# Reading a minibinder's interface with an archaeal glyoxalase-family protein

The binder covers a sheet of β-strands, rich in aromatic and aliphatic side chains and bordered by loops carrying charged residues. This surface belongs to the glyoxalase/bleomycin resistance protein/dioxygenase of a Thermoplasmata archaeon, and the binder is a helical protein of 72 residues.

Target sequence: MAAGTQWVTLVPISNMNRAIRFYTKALGGKVVYRGRGAMRNFWAALKIGGSDIWLVAPQKREKRSLAYSVLLVKNARSTVARLKAKGVKFRRPERMSRESKVDGSITYDSFGASAFFKDTEGNLLMLWQNFPPI

Starting binder: MTKEERLKVKEEILELALKVRKLSRRYTNPFMDFVYVLVSIYDDEELKELLKAMKKFYEEVKEEVEEEKKKQ

All structures here are computer models, and all effects on binding are predicted from them, not measured. Each step makes one or more substitutions in the binder and is compared with the current lead, initially the starting design.

## Helix 2 and its neighbours

Step 1 substitutes D to I at position 33, and the variant is predicted to be as good a binder as the current lead. The aspartate in helix 2 lies against target W54; isoleucine also reaches target W128, N130 and I134. The wider contact brings no evident gain, and the aspartate stays.

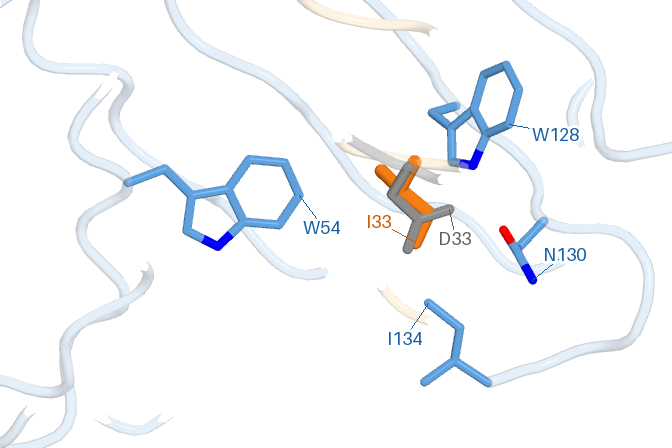
D to I at position 33 beside target W54, W128, N130 and I134, with the old side chain gray, the new one orange and the target's residues blue. Only one of the repeated predictions is pictured each time, with dashes for its possible hydrogen bonds; a bond that most other predictions lack is treated as absent in the text.

Step 2 builds I to V at position 41, giving a binder modelled as neither stronger nor weaker. Isoleucine, at the end of helix 2, only grazes target V56 and Q59, while valine meets target Y68. Shortening this hydrophobic side chain seems to matter little, and it is not adopted.

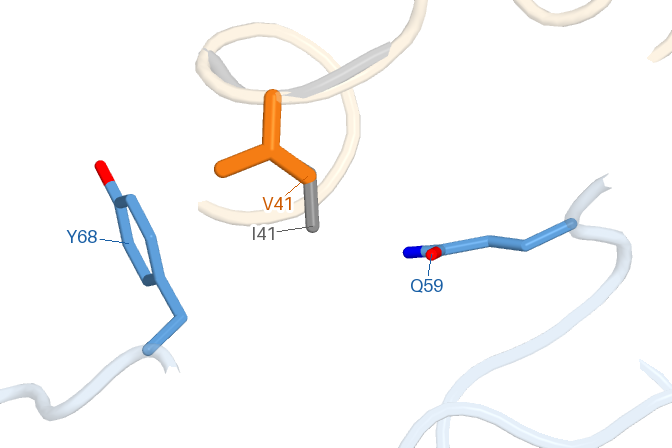
I to V at position 41, with target Q59 and Y68.

Step 3 combines Y to F at position 42, M to E at 54 and F to S at 57, and predicted binding is inferior. The variant has no reliable placement on the target. In the lead, binder Y42 touches target F42 and hydrogen-bonds to the backbone of target A57, while binder M54 and F57 cover target M39. Losing either the hydroxyl or that hydrophobic cover could be responsible.

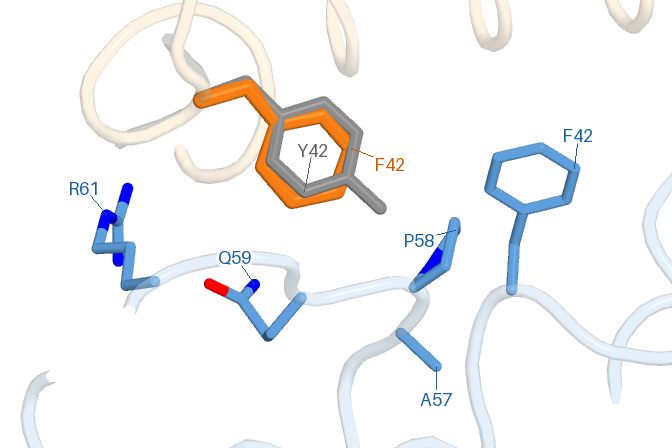
Y to F at position 42, overlaid on the earlier pose near target F42, A57 and P58.

In step 4, F to M at position 34, Y to E at 42 and E to M at 60 produce weaker predicted binding, again without a dependable pose. Binder F34 had nestled among target Y33, W43, A45 and W54, and binder E60 had bonded to the backbone of target A38. With the tyrosine also gone, no single loss can be blamed.

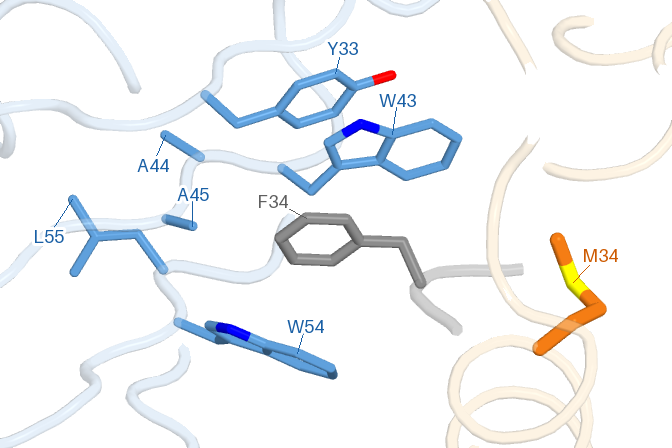
F to M at position 34, overlaid on the earlier pose among target Y33, W43, A45 and W54.

Step 5 makes I to S at position 41, and the variant is predicted to be a far better binder. Serine sits against target L66, and its backbone hydrogen-bonds to target S65. Elsewhere, binder D43 gains a salt bridge with target K60, and binder V37 leaves target L10. A small polar residue may let the helix end settle against this loop in a way that isoleucine and valine do not. This becomes the current lead.

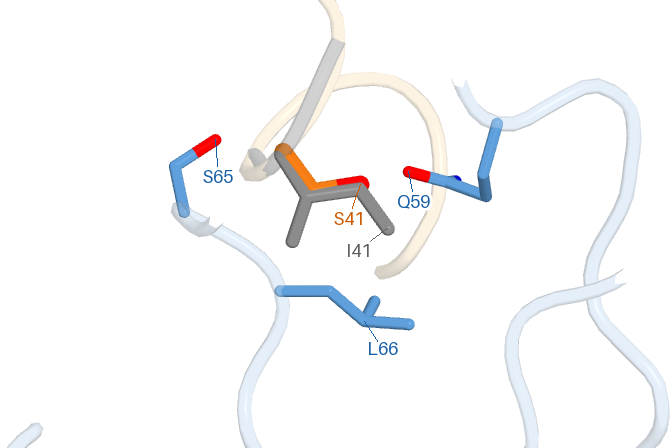
I to S at position 41, with target Q59, S65 and L66.

## Helix 1 and the contacts across the sheet

Step 6 introduces L to E at position 7, E to L at 11 and L to F at 14, and the binder is computed to be neither stronger nor weaker. In helix 1, E7 gains a salt bridge with target R95, but L11 lacks the glutamate's bond to the backbone of target R98. Binder F14 keeps the leucine's partners, target M96 and F111. Gains and losses may cancel, and the lead stands.

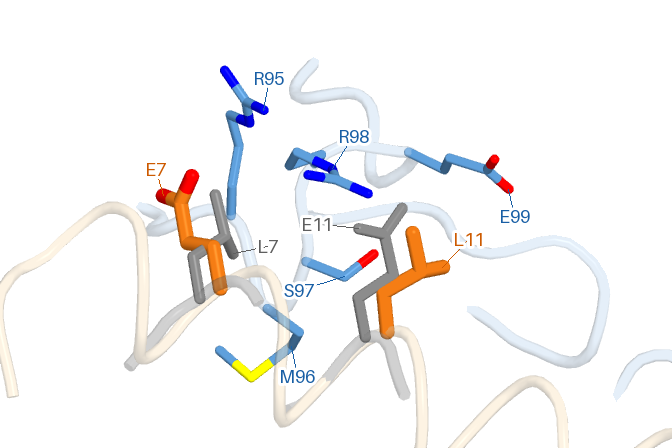
E to L at position 11 and L to E at 7, along target R95 to E99.

Step 7 sets F to W at position 34, Y to F at 36 and S to Q at 41 against the lead, and predicted binding is far inferior. Binder W34 occupies much the same aromatic patch as before. Binder F36 keeps its neighbours but cannot hydrogen-bond to target S114, and binder Q41 loses the link to target S65. These missing polar contacts are plausible causes, though crowding by tryptophan is also possible.

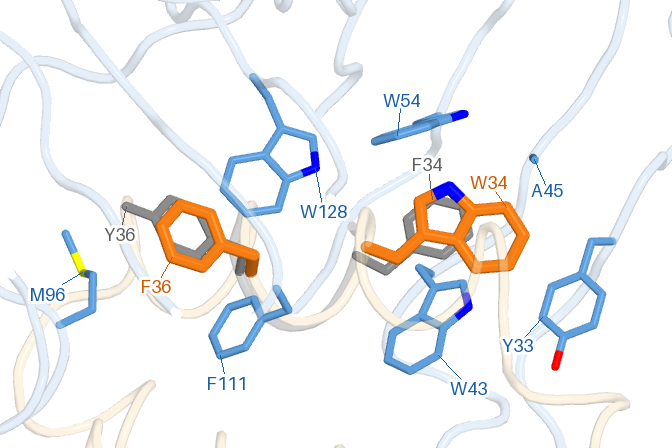
Y to F at position 36 and F to W at 34, with target W43, W54, M96, F111 and W128.

In step 8, E to D at position 11, Y to L at 36 and A to N at 53 produce weaker modelled binding. Binder D11 adds a salt bridge with target R98, and binder N53 still touches target F42. Leucine at 36, however, loses target S114 and M126, suggesting that it underfills the tyrosine's site.

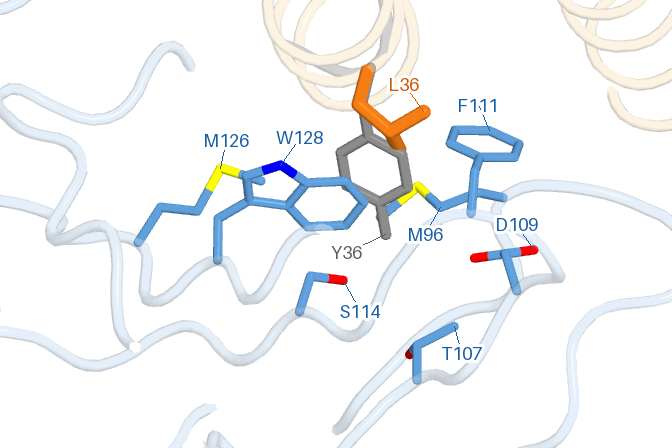
Y to L at position 36, with target M96, F111, S114, M126 and W128.

Step 9 makes L to M at position 14, L to T at 50 and F to E at 57, giving a far worse predicted binder. No trustworthy pose emerges. Binder L14 had met target M96 and F111, L50 had covered target M39 and F42, and F57 had lain against target R36 and M39. As in step 3, making this face of helix 3 polar may remove needed hydrophobic contact.

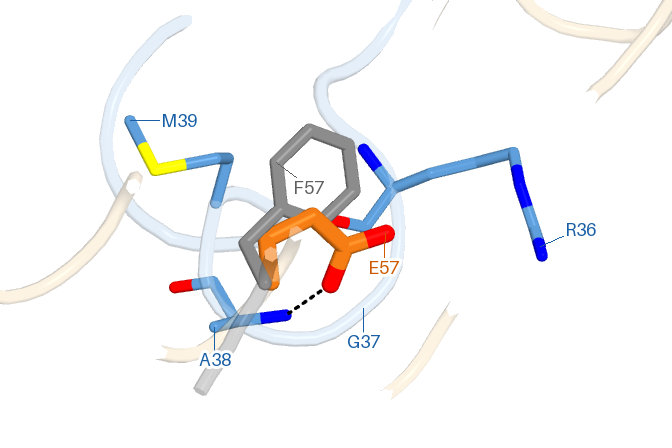
F to E at position 57, beside target R36, G37, A38 and M39.

Step 10 builds E to I at position 4, E to S at 11 and R to K at 21, and this is by far the weaker binder in prediction. Position 4 has no lasting target contact either way. Binder S11 keeps the bond to the backbone of target R98 but less of the packing, and binder K21 loses target P133. Binder S41 also loses its bond to target S65. These modest changes do not readily explain so large a decline.

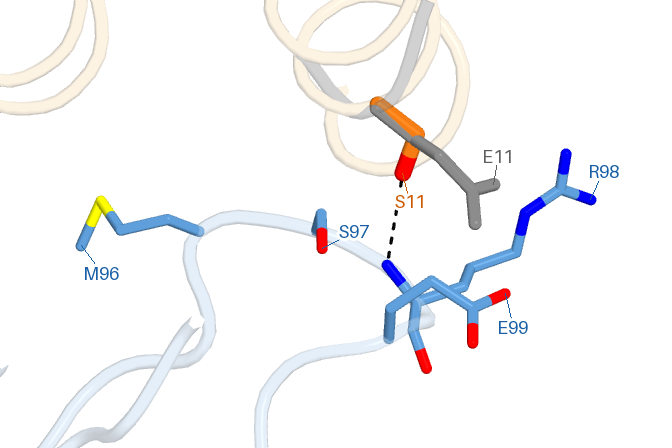
E to S at position 11, beside target M96, S97, R98 and E99.

## The loops flanking helix 2 and the strands beneath

Step 11 combines L to F at position 14, N to F at 29 and V to I at 37, and predicted binding is superior. Binder F14 retains target M96 and F111, while binder F29 trades a hydrogen bond with target N130 for packing against it. Valine at 37 touched target M126; isoleucine also reaches target L10, W54 and V70. Fuller hydrophobic packing probably helps, although no substitution is isolated. All three enter the current lead.

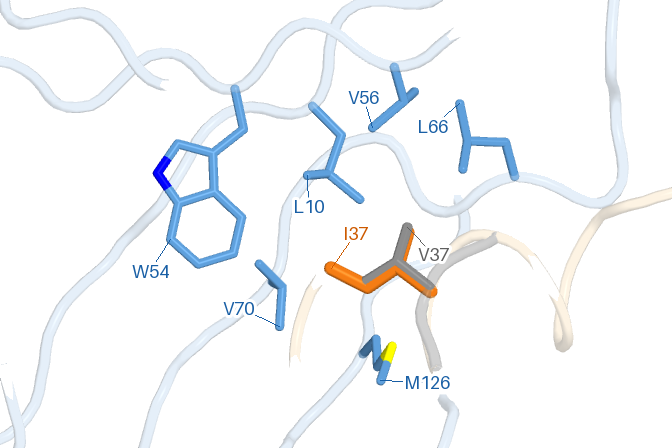
V to I at position 37, among target L10, W54, V70 and M126.

In step 12, R to E at position 26, D to I at 33 and E to Q at 46 produce tighter predicted binding. Binder E26 replaces a like-charge approach to target R36 with a salt bridge. Binder I33 gives up a hydrogen bond to target N130 and adds target M126 to its contacts with W54 and W128. Binder Q46 bonds to the backbone of target P58. Since I33 alone made no difference in step 1, the gain may come from its companions or its new surroundings. All three are carried forward.

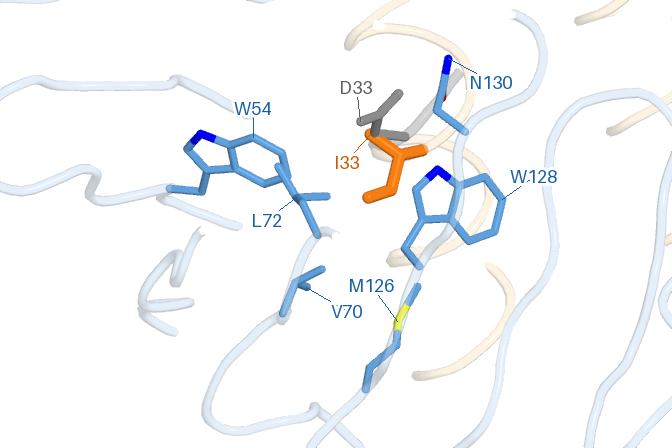
D to I at position 33, with target W54, M126, W128 and N130.

Step 13 makes L to N at position 7, and the variant is predicted to be as good a binder as the lead. Leucine rests on target R95 and S97, whereas asparagine finds no steady partner. This peripheral contact appears dispensable, but the lead is unchanged.

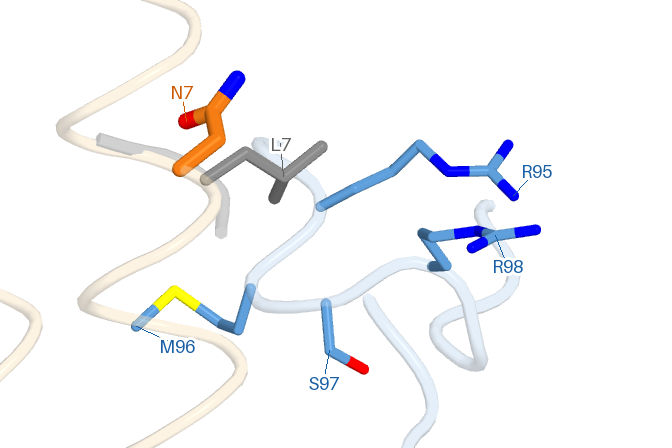
L to N at position 7, near target R95, M96 and S97.

Step 14 builds E to F at position 11, Y to L at 36 and A to W at 53, and the binder is expected to be much weaker. It cannot be placed with confidence. Binder Y36 had bonded to target S114 amid M96, F111, F116, M126 and W128. Its loss may matter, as may the added bulk beside target S97 and F42.

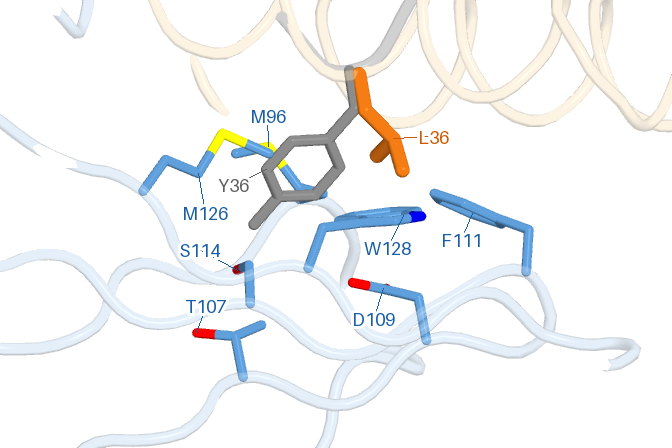
Y to L at position 36, overlaid on the earlier pose near target F111, S114 and W128.

Step 15 combines E to M at position 11, F to T at 29 and D to E at 43, and computed binding is indistinguishable from the lead's. Binder M11 lies along target S97 and R98. Binder T29 exchanges target W54, L72, N130 and I134 for Y33, and binder E43 drops the salt bridge with target K60. Neither the ring nor the bridge seems essential, and the lead is retained.

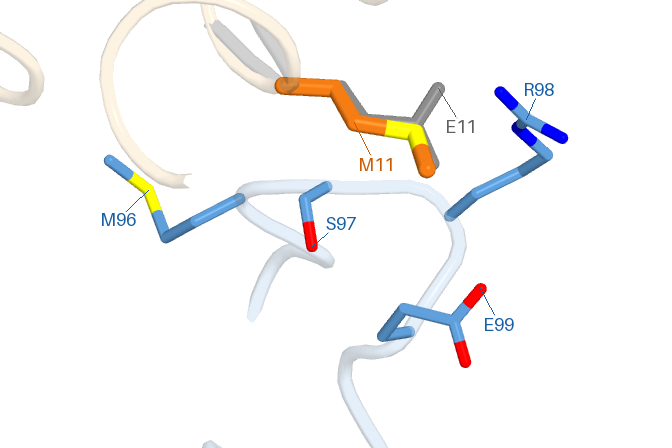
E to M at position 11, beside target M96, S97, R98 and E99.

In step 16, L to V at position 18, F to Y at 29 and Y to D at 42 produce much weaker predicted binding. Binder V18 scarcely reaches target F111, and binder Y29 keeps only target I134. Binder D42 abandons target F42, P58 and the backbone of A57. Because position 29 tolerated threonine, the losses at 18 and 42 are the likelier causes.

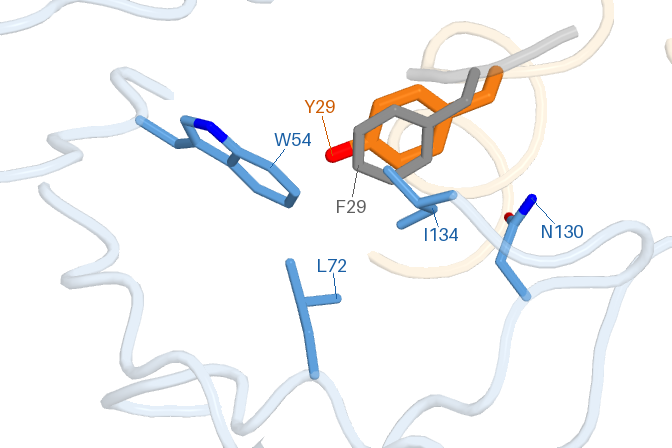
F to Y at position 29, with target W54, L72, N130 and I134.

## The target's R36 loop and the F42 patch

Step 17 makes E to W at position 64, and the variant is modelled as an equally good binder. A salt bridge from helix 3 to target R36 gives way to ring contact with target R36 and G37. Either chemistry seems acceptable at this edge, and the glutamate stays.

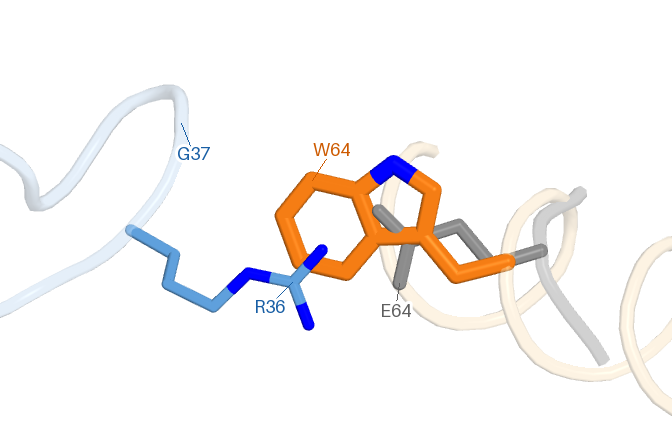
E to W at position 64, beside target R36 and G37.

Step 18 builds E to A at position 11, Y to F at 42 and F to L at 57, giving the weaker binder by prediction. Binder A11 only brushes target S97. The phenylalanine at 42 still meets target F42 but cannot bond to the backbone of target A57, and binder L57 keeps target M39 while losing R36. Even conservative changes at 42 and 57 may therefore carry a cost.

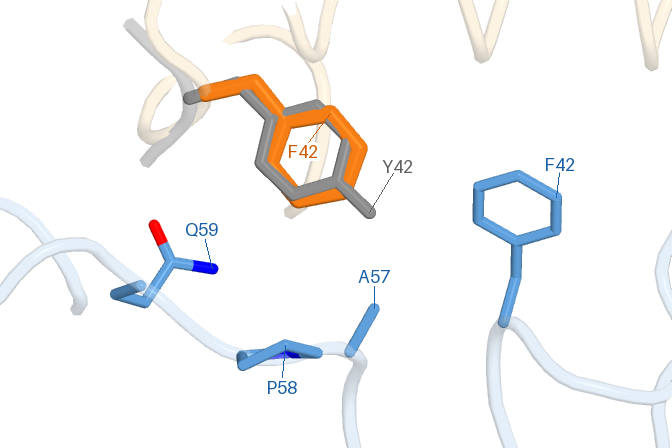
Y to F at position 42, with target F42, A57, P58 and Q59.

Step 19 combines Y to T at position 27, V to I at 35 and L to K at 38, and predicted binding is far inferior. No convincing pose is found. Binder Y27 had hydrogen-bonded to target R36, V35 had touched target W43, and L38 had met target F42 and W43. Placing a charge against those rings is a plausible, though unisolated, cause.

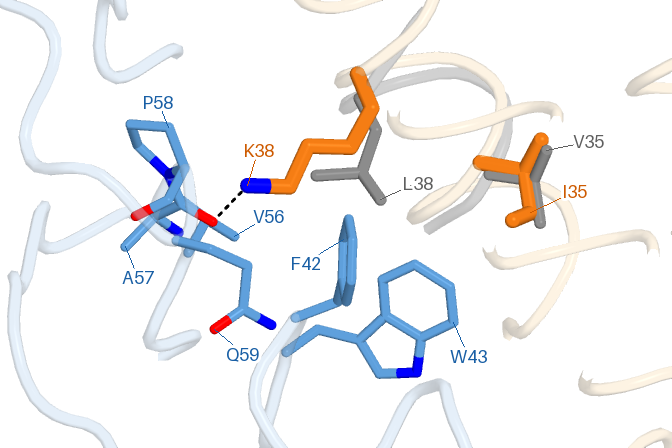
L to K at position 38 and V to I at 35, overlaid on the earlier pose near target F42, W43 and V56.

## What the surface asks of a binder

The best design is the lead from step 12, with a confidently modelled interface and far better predicted binding than the start. It carries the substitutions F14, E26, F29, I33, I37, S41 and Q46.

Final binder: MTKEERLKVKEEIFELALKVRKLSREYTFPFMIFVYILVSSYDDEQLKELLKAMKKFYEEVKEEVEEEKKKQ

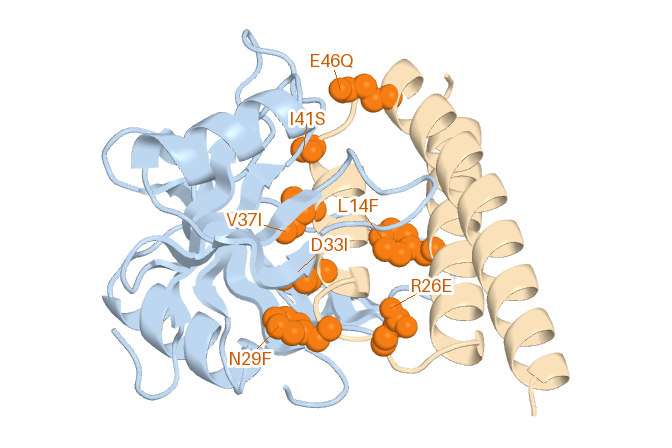
The final complex, with the target pale blue, the binder pale orange and side chains that differ from the start as orange spheres.

The predictions favor a hydrophobic helix 2, with binder F34, I37 and L38 covering the strand surface around target W43 and W54. They favor tyrosines at binder positions 36 and 42, which pair ring packing with hydrogen bonds to target S114 and the A57 backbone. Small, polar serine at 41 is the one substitution that gives a large predicted gain alone. Around this centre, they favor hydrophobic residues at 14 and 18 facing target F111, and at 50, 54 and 57 facing target M39 and F42, along with an acidic residue at 26 near target R36. Binder positions 7 and 64 appear permissive.

The changes to avoid are replacing either of those tyrosines, making the contact face of helix 3 polar, and putting a charge at position 38. Each was tried only alongside other substitutions, so these cautions remain inferences from the predictions.